Designing a minibinder against a Pseudomonas DUF7693 domain-containing protein

The target was a DUF7693 domain-containing protein from Pseudomonas.

Target sequence: MNTENHNDTPLGALTAREVCQVLREVVLGRRTMTKVGNQSWEQLYTCHFEVDVEGWRITIYNDCDELDYCERCVSPDGQLWEFDPGNRTDPVALLSTWEHQTLERTLKAL

Starting binder sequence: NIIIIILIILIAILRIRIRPIRRKKRAGEYVSEAEDDLLYRLYAERMRLVKALERELEREARRQRRQ

The predicted pose of the binder on its target:
Amino acid sequence: MNTENHNDTPLGALTAREVCQVLREVVLGRRTMTKVGNQSWEQLYTCHFEVDVEGWRITIYNDCDELDYCERCVSPDGQLWEFDPGNRTDPVALLSTWEHQTLERTLKAL
Amino acid sequence: NIIIIILIILIAILRIRIRPIRRKKRAGEYVSEAEDDLLYRLYAERMRLVKALERELEREARRQRRQ
């Protein structure tokens, strides 16, 4: 069941399209993305790479230097999106080829 | 830690199966329903291994902090 917000907006229920839009705005240069912590994209510690996009906390899976999928996102007001392989929804998969390549390049430069 | 190494190897084995399908999909090439289904099943399997790896890395970090 999709959770409804107690004020008619679901708490903790971001959509993949909302997360994709945030990532797309980074690609277009409209939002600033910074990494969380000191690990570079090439770190293999947990295969997760966490970034902050103006209060959006996004966890991206790094598959050995390749951008794979977005695993989790928390909005600035605390709404949550998490990757569920059963639903086959992934914000990164919604990006165009150019947007994907550009996002990957941006992540590698952090 | 041998458990961490084994988990990294298992994740790498899954990478070999995941990468061709993912690369096709991201390049805009046709991906059959069966391939897409396999991709997401492999993702689920890898996610379980990554979670196990995270637990082992945290265990190792705690052990070193106590020393």

All structures and changes in binding described here were predicted by computer, not measured.

1. With A27T and L57Y, the first mutant was expected to be a weaker binder than the starting design, which remained the running best. Binder Ala27 had only grazed target Thr97, and neither new side chain found a lasting partner. Nearby, binder Arg26 lost its bonds to target Asp90 and the Asp68 backbone, while binder Arg22 exchanged a salt bridge with target Asp63 for a hydrogen bond to the Leu67 backbone. The cost may therefore have been indirect.

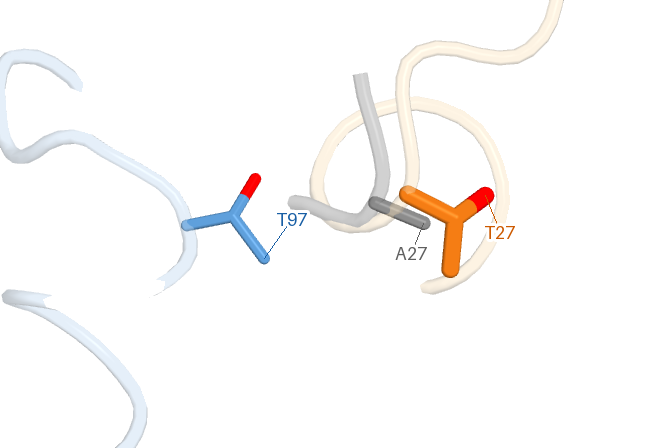
A27T is shown near target Thr97, with the old side chain gray, the new one orange and the target blue. In every panel, a dashed line is a polar contact in that particular model; a bond that most other predictions lack is treated as absent in the text.

2. The mutant combining R23D and M47R was expected to be a much stronger binder, and it became the running best. On the binder's second helix, Met47 had rested against target Tyr69, Phe83 and Pro85. Arg47 kept the aromatic contacts and added a salt bridge to target Glu71, which binder Lys51 now also reached. On the first helix, Asp23 replaced a salt bridge to target Glu66 with a close pairing of like charges. Arg47 thus seemed the likelier source of the gain, although the mutations were not tested separately.

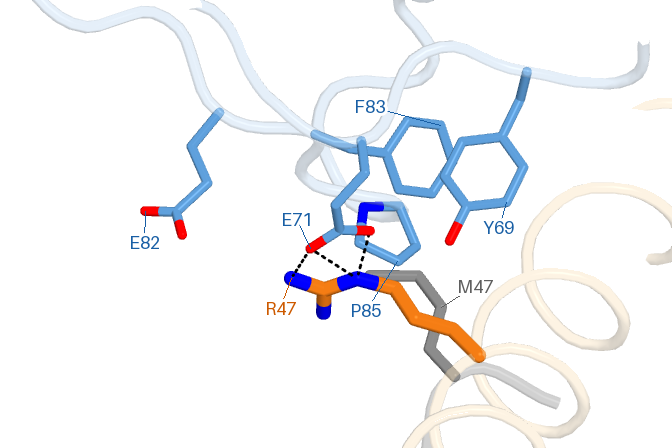
M47R is shown with target Tyr69, Glu71, Glu82, Phe83 and Pro85.

3. Y40W with R47A was expected to give a weaker binder than the running best, and neither was kept. Binder Trp40 retained the tyrosine's contacts with target Phe83, Pro85 and Arg88 and extended to Thr89. Binder Ala47, however, was too short to reach target Tyr69, Glu71 or Phe83. Losing the arginine's packing and salt bridge plausibly outweighed anything the larger ring offered.

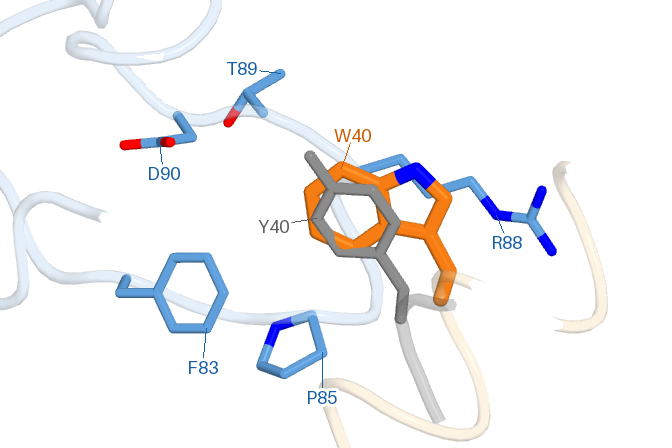
Y40W is shown with target Phe83, Pro85, Arg88, Thr89 and Asp90.

4. The mutant carrying A44G and L57R was expected to be a stronger binder, and both mutations were carried forward. Binder Leu57 had only brushed target Cys47, whereas the longer, polar Arg57 donated a hydrogen bond to the backbone of target Thr46. Binder Gly44 gave up most of the alanine's contact with target Pro85. The new bond may have more than repaid that loss, but the contribution of each mutation remained unknown.

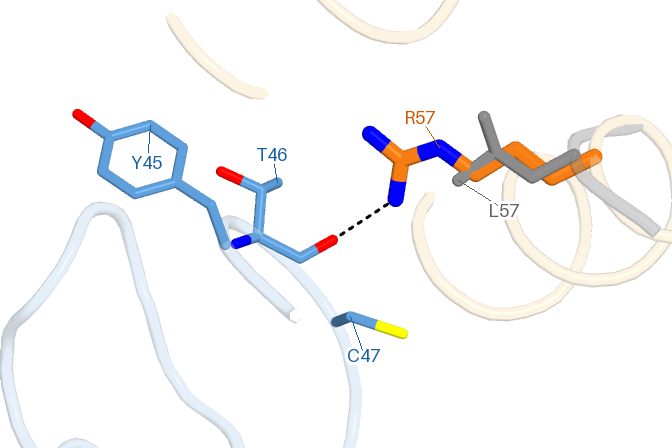
L57R is shown beside target Tyr45, Thr46 and Cys47.

5. K51R alone was expected to produce a weaker binder and was set aside. Like the lysine before it, binder Arg51 formed a salt bridge with target Glu71, but its positive charge also came close to target Arg72. Repulsion from that neighbor probably made this normally conservative exchange unfavorable.

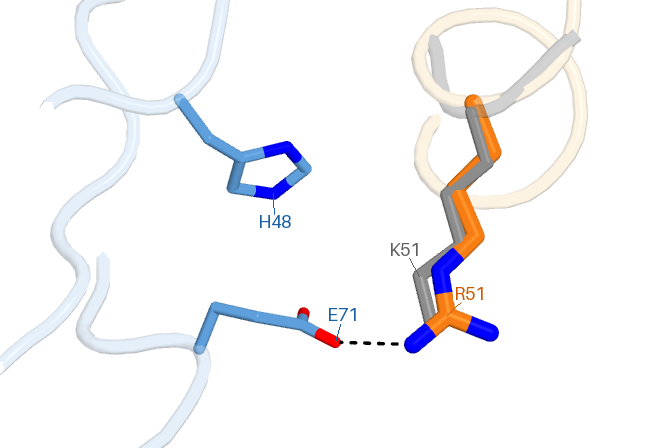
K51R is shown with target His48 and Glu71.

6. After D37E and Y43R, the design was expected to be a weaker binder, so the running best stood. Binder Asp37 had packed against target Arg88 and formed a salt bridge with it, while the longer Glu37 hardly met it. Binder Arg43 kept the tyrosine's contact with target Phe83 and bonded to both the side chain and backbone of target Asp68. Those additions apparently did not offset the losses, which included the packing of binder Arg19 against target Glu66.

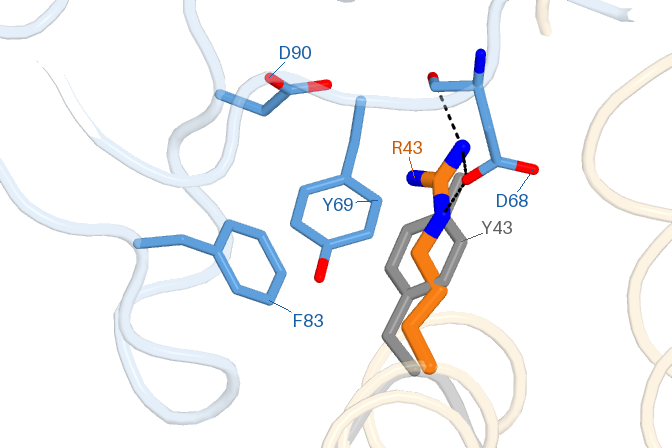
Y43R is shown among target Asp68, Tyr69, Phe83 and Asp90.

7. The L53M mutant was expected to bind about as well as the running best and was not adopted. Binder Met53 settled against target Thr46, which the leucine had only skimmed, but binder Asp37 stopped packing against target Arg88. These small changes may have cancelled, or neither may have mattered much.

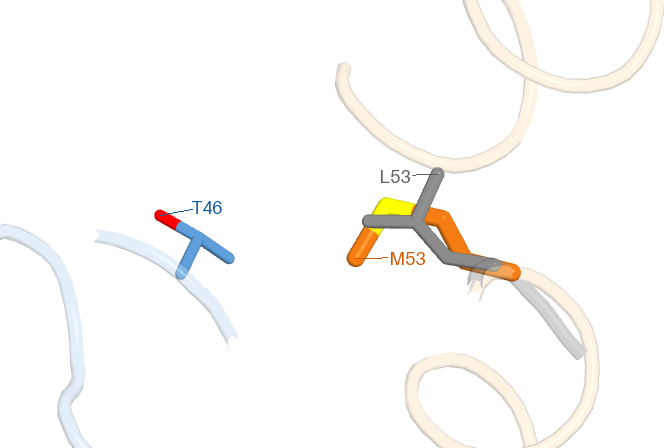
L53M is shown next to target Thr46.

8. R26N and K51N together were expected to make a much weaker binder and were dropped. From the first helix, binder Arg26 had hydrogen bonded to the backbone of target Leu67 and Asp68 and to His100, against which it also lay. Asn26 held none of these contacts. Binder Asn51 lost the salt bridge to target Glu71 and scarcely reached His48. Asparagine appeared too short at both sites, though the damage could not be divided between them.

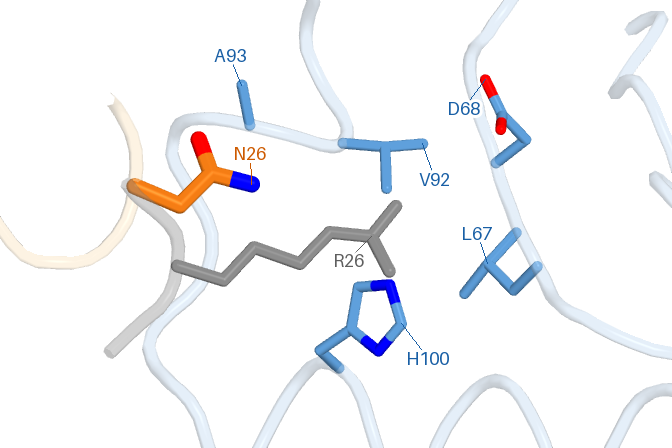
R26N is shown with target Leu67, Asp68, Val92, Ala93 and His100.

9. With K51Y, the mutant was expected to be neither a stronger nor a weaker binder, and the lysine stayed. Binder Tyr51 laid its ring against target His48 and Glu71 and replaced the salt bridge to Glu71 with a hydrogen bond. Meanwhile, binder Arg47 lost its packing against target Tyr69. The site evidently had room for a ring, with gains and losses roughly in balance.

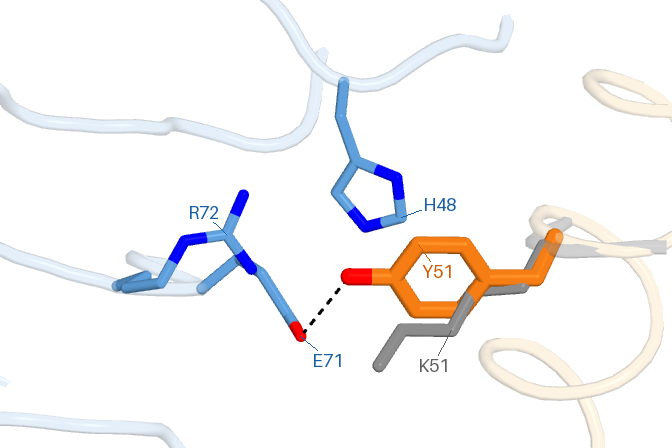
K51Y is shown with target His48, Glu71 and Arg72.

10. The single mutation R47W was expected to yield a much weaker binder and was discarded. Binder Trp47 covered target Tyr69, Phe83 and Pro85, much as the original methionine had, but offered Glu71 a hydrogen bond in place of a salt bridge. Binder Tyr40 also lost its hold on target Phe83 and Pro85. This suggested that the positive charge mattered here, and that the bulky indole disturbed the neighboring packing.

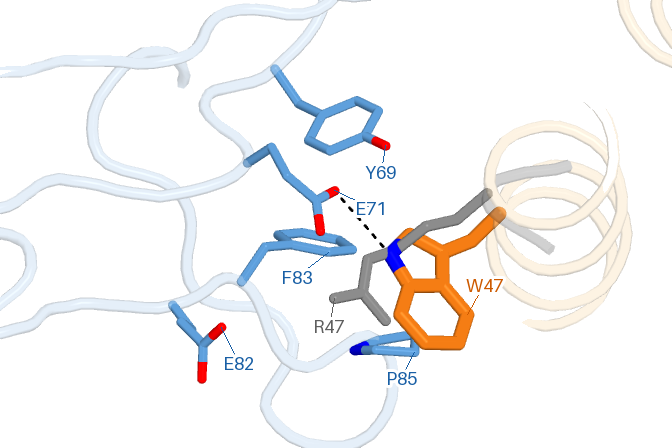
R47W is shown among target Tyr69, Glu71, Glu82, Phe83 and Pro85.

11. The R22H mutant was expected to be a much weaker binder, leaving the running best unchanged. Binder Arg22 had bridged target Glu66 and Asp68, whereas histidine, shorter and mostly uncharged, made only glancing contact with Asp68. Binder Arg19 also lost its hydrogen bond to the target Asp63 backbone and its packing against Glu66. This acidic patch seemed to need a long, positive side chain at position 22.

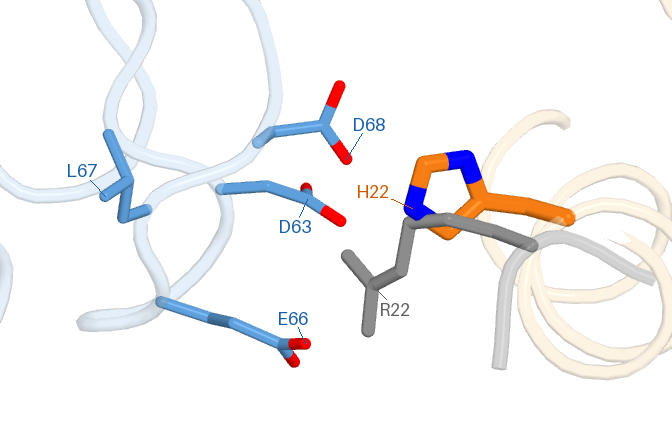
R22H is shown with target Asp63, Glu66, Leu67 and Asp68.

12. R48K was expected to leave binding essentially unchanged and was not retained. Neither arginine nor lysine at binder position 48 made sustained contact with the target, and the charge was preserved, which fit the neutral result. Binder Arg57 picked up a hydrogen bond to the target Tyr45 backbone without evident benefit.

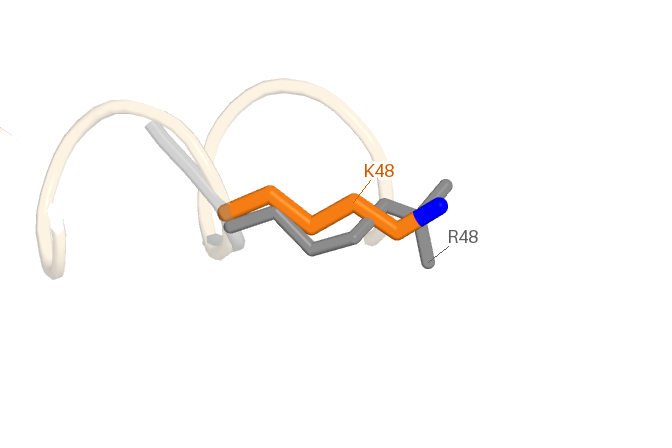
R48K is shown with no target residue near enough to be drawn.

13. Pairing R46N with K51Y gave a mutant expected to be a weaker binder, and it was passed over. Binder Asn46 still touched target Tyr61 and gained a hydrogen bond to it, but lost the arginine's salt bridges to target Asp63 and Asp68. Binder Arg26 and Tyr43 made new contacts with that same Asp68, and binder Tyr51 engaged target His48, Glu71 and Arg72. Because K51Y alone had been neutral, the missing charge at position 46 was the likely cause.

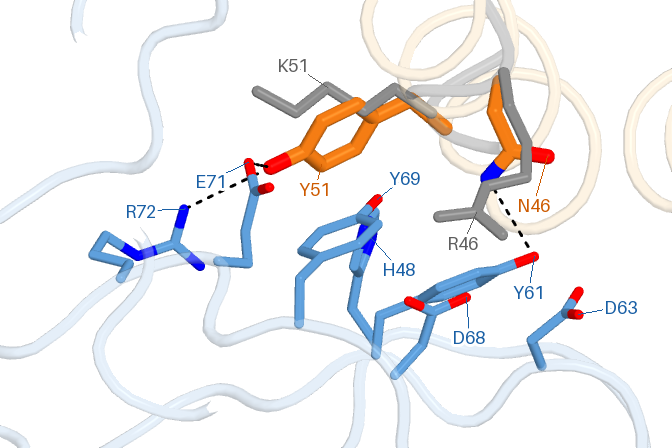
R46N and K51Y are shown with target His48, Tyr61, Asp63, Asp68, Glu71 and Arg72.

14. The mutant with R26K and Y40Q was expected to be a much weaker binder and went no further. Although still positive, binder Lys26 kept none of the arginine's hydrogen bonds to target Leu67, Asp68 and His100, suggesting that these relied on the reach and multiple donors of the guanidinium group. Binder Gln40 only brushed the surface where the tyrosine had packed against target Phe83, Pro85 and Arg88. Either loss could have dominated.

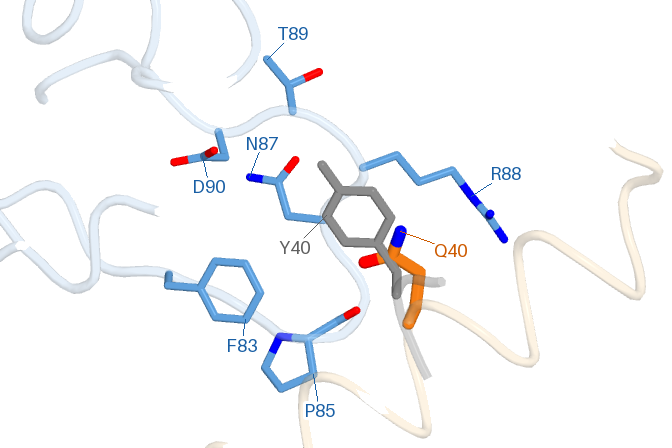
Y40Q is shown with target Phe83, Pro85, Asn87, Arg88, Thr89 and Asp90.

15. R46L plus K51M was expected to result in a weaker binder, so the running best was retained. Binder Leu46 stayed against target Tyr61 and binder Met51 lay on target His48, but the salt bridges from these positions to target Asp63, Asp68 and Glu71 were gone. Binder Arg26 and Tyr43 again gained contacts with target Asp68. Together with mutant 13, this suggested that packing at position 46 could not replace charge.

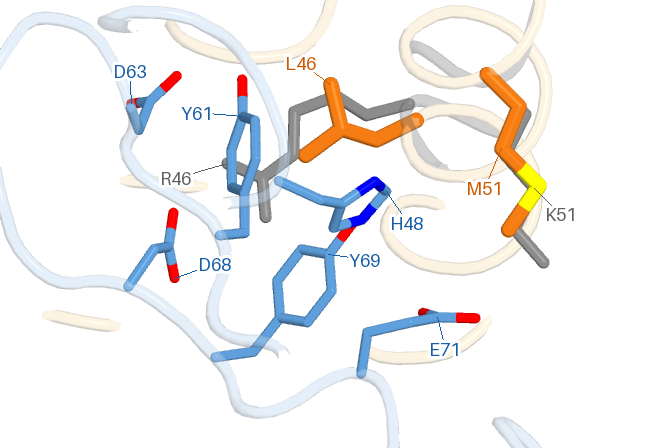
R46L and K51M are shown with target His48, Tyr61, Asp63, Asp68, Tyr69 and Glu71.

16. With R15K and R19K, the design was expected to be a much weaker binder, and both arginines stayed. Binder Lys15 kept the salt bridge to target Asp63 but no longer packed against Cys64. Binder Lys19 lost the salt bridges to target Asp63 and Glu66 and the hydrogen bond to the Asp63 backbone. Since the overall charge was unchanged, arginine's shape and hydrogen bonding probably mattered at one or both positions.

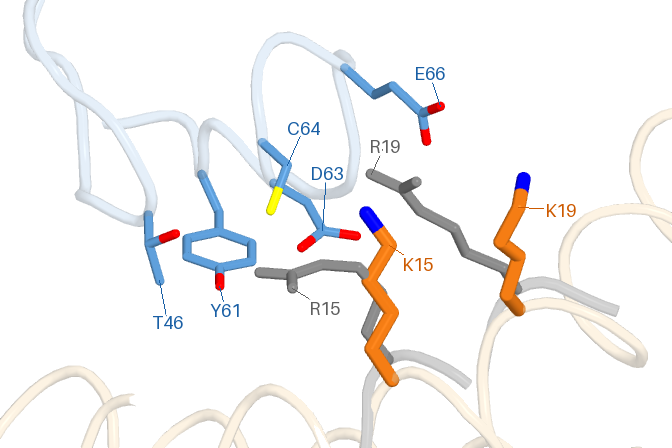
R15K and R19K are shown with target Thr46, Tyr61, Asp63, Cys64 and Glu66.

17. On its own, R19N was expected to give a binder of similar strength, and it was not taken forward. Binder Asn19 retained only faint contact with target Asp63 and Glu66, so the contacts did not explain why the mutation was tolerated. The result pointed toward R15K, or the combination, as the trouble in mutant 16, although lysine and asparagine need not behave alike at position 19.

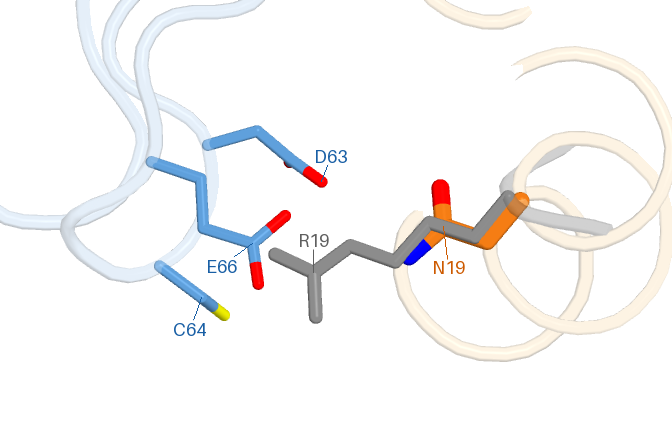
R19N is shown beside target Asp63, Cys64 and Glu66.

18. The K51F mutant was expected to be a stronger binder and became the running best. Binder Phe51 surrendered the salt bridge to target Glu71 and instead packed against His48 and Glu71. An uncharged ring plausibly suited this site, covering surface without repelling target Arg72. Tyrosine had packed similarly with no gain, perhaps because its hydroxyl was costly to bury or because that mutant loosened the packing of binder Arg47.

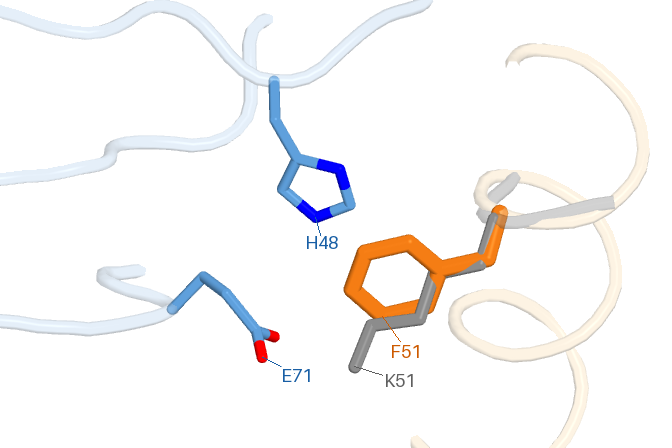
K51F is shown with target His48 and Glu71.

The best design overall was mutant 18, which carried R23D, A44G, M47R, K51F and L57R. It was expected to be a much stronger binder than the starting design, and its interface was predicted with confidence.

Final binder sequence: NIIIIILIILIAILRIRIRPIRDKKRAGEYVSEAEDDLLYRLYGERRRLVFALEREREREARRQRRQ

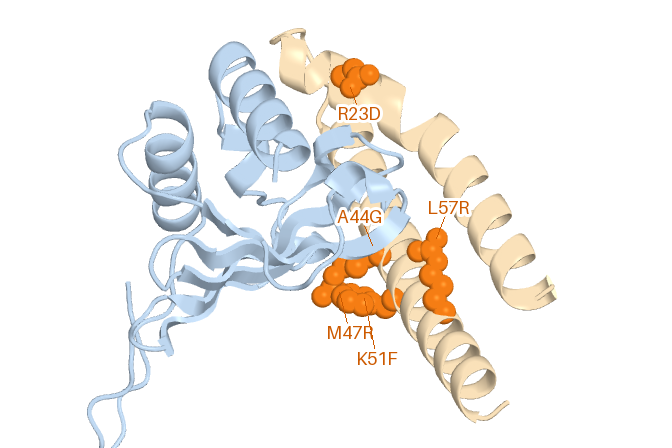
The whole final complex is shown with the target pale blue, the binder pale orange and the side chains that differ from the start as orange spheres.

Against this target, the predictions favored arginines facing the acidic stretch from Asp63 to Glu71. Single mutations gave the clearest support to binder Arg22, which paired with target Glu66 and Asp68, and binder Arg47, which paired with target Glu71 while lying across Tyr69 and Phe83. Double mutants also supported binder Arg46 at target Asp63 and Asp68, binder Arg26 at target His100 and the Leu67 and Asp68 backbone, and, less directly, binder Arg15 at target Asp63 and Cys64.

Around that charged center, the predictions favored phenylalanine at binder position 51, against target His48 and Glu71. With less certainty, they favored an aromatic ring at binder position 40 over target Phe83, Pro85 and Arg88, binder Asp37 opposite target Arg88, and binder Arg57 reaching the target Thr46 backbone. Binder positions 19, 48 and 53 each tolerated the single mutation tried there.

The changes to avoid, by these predictions, were replacing the central arginines with short or neutral side chains, relying on lysine to stand in for them, putting tryptophan at binder position 47, and placing an arginine at binder position 51, next to the target's own Arg72.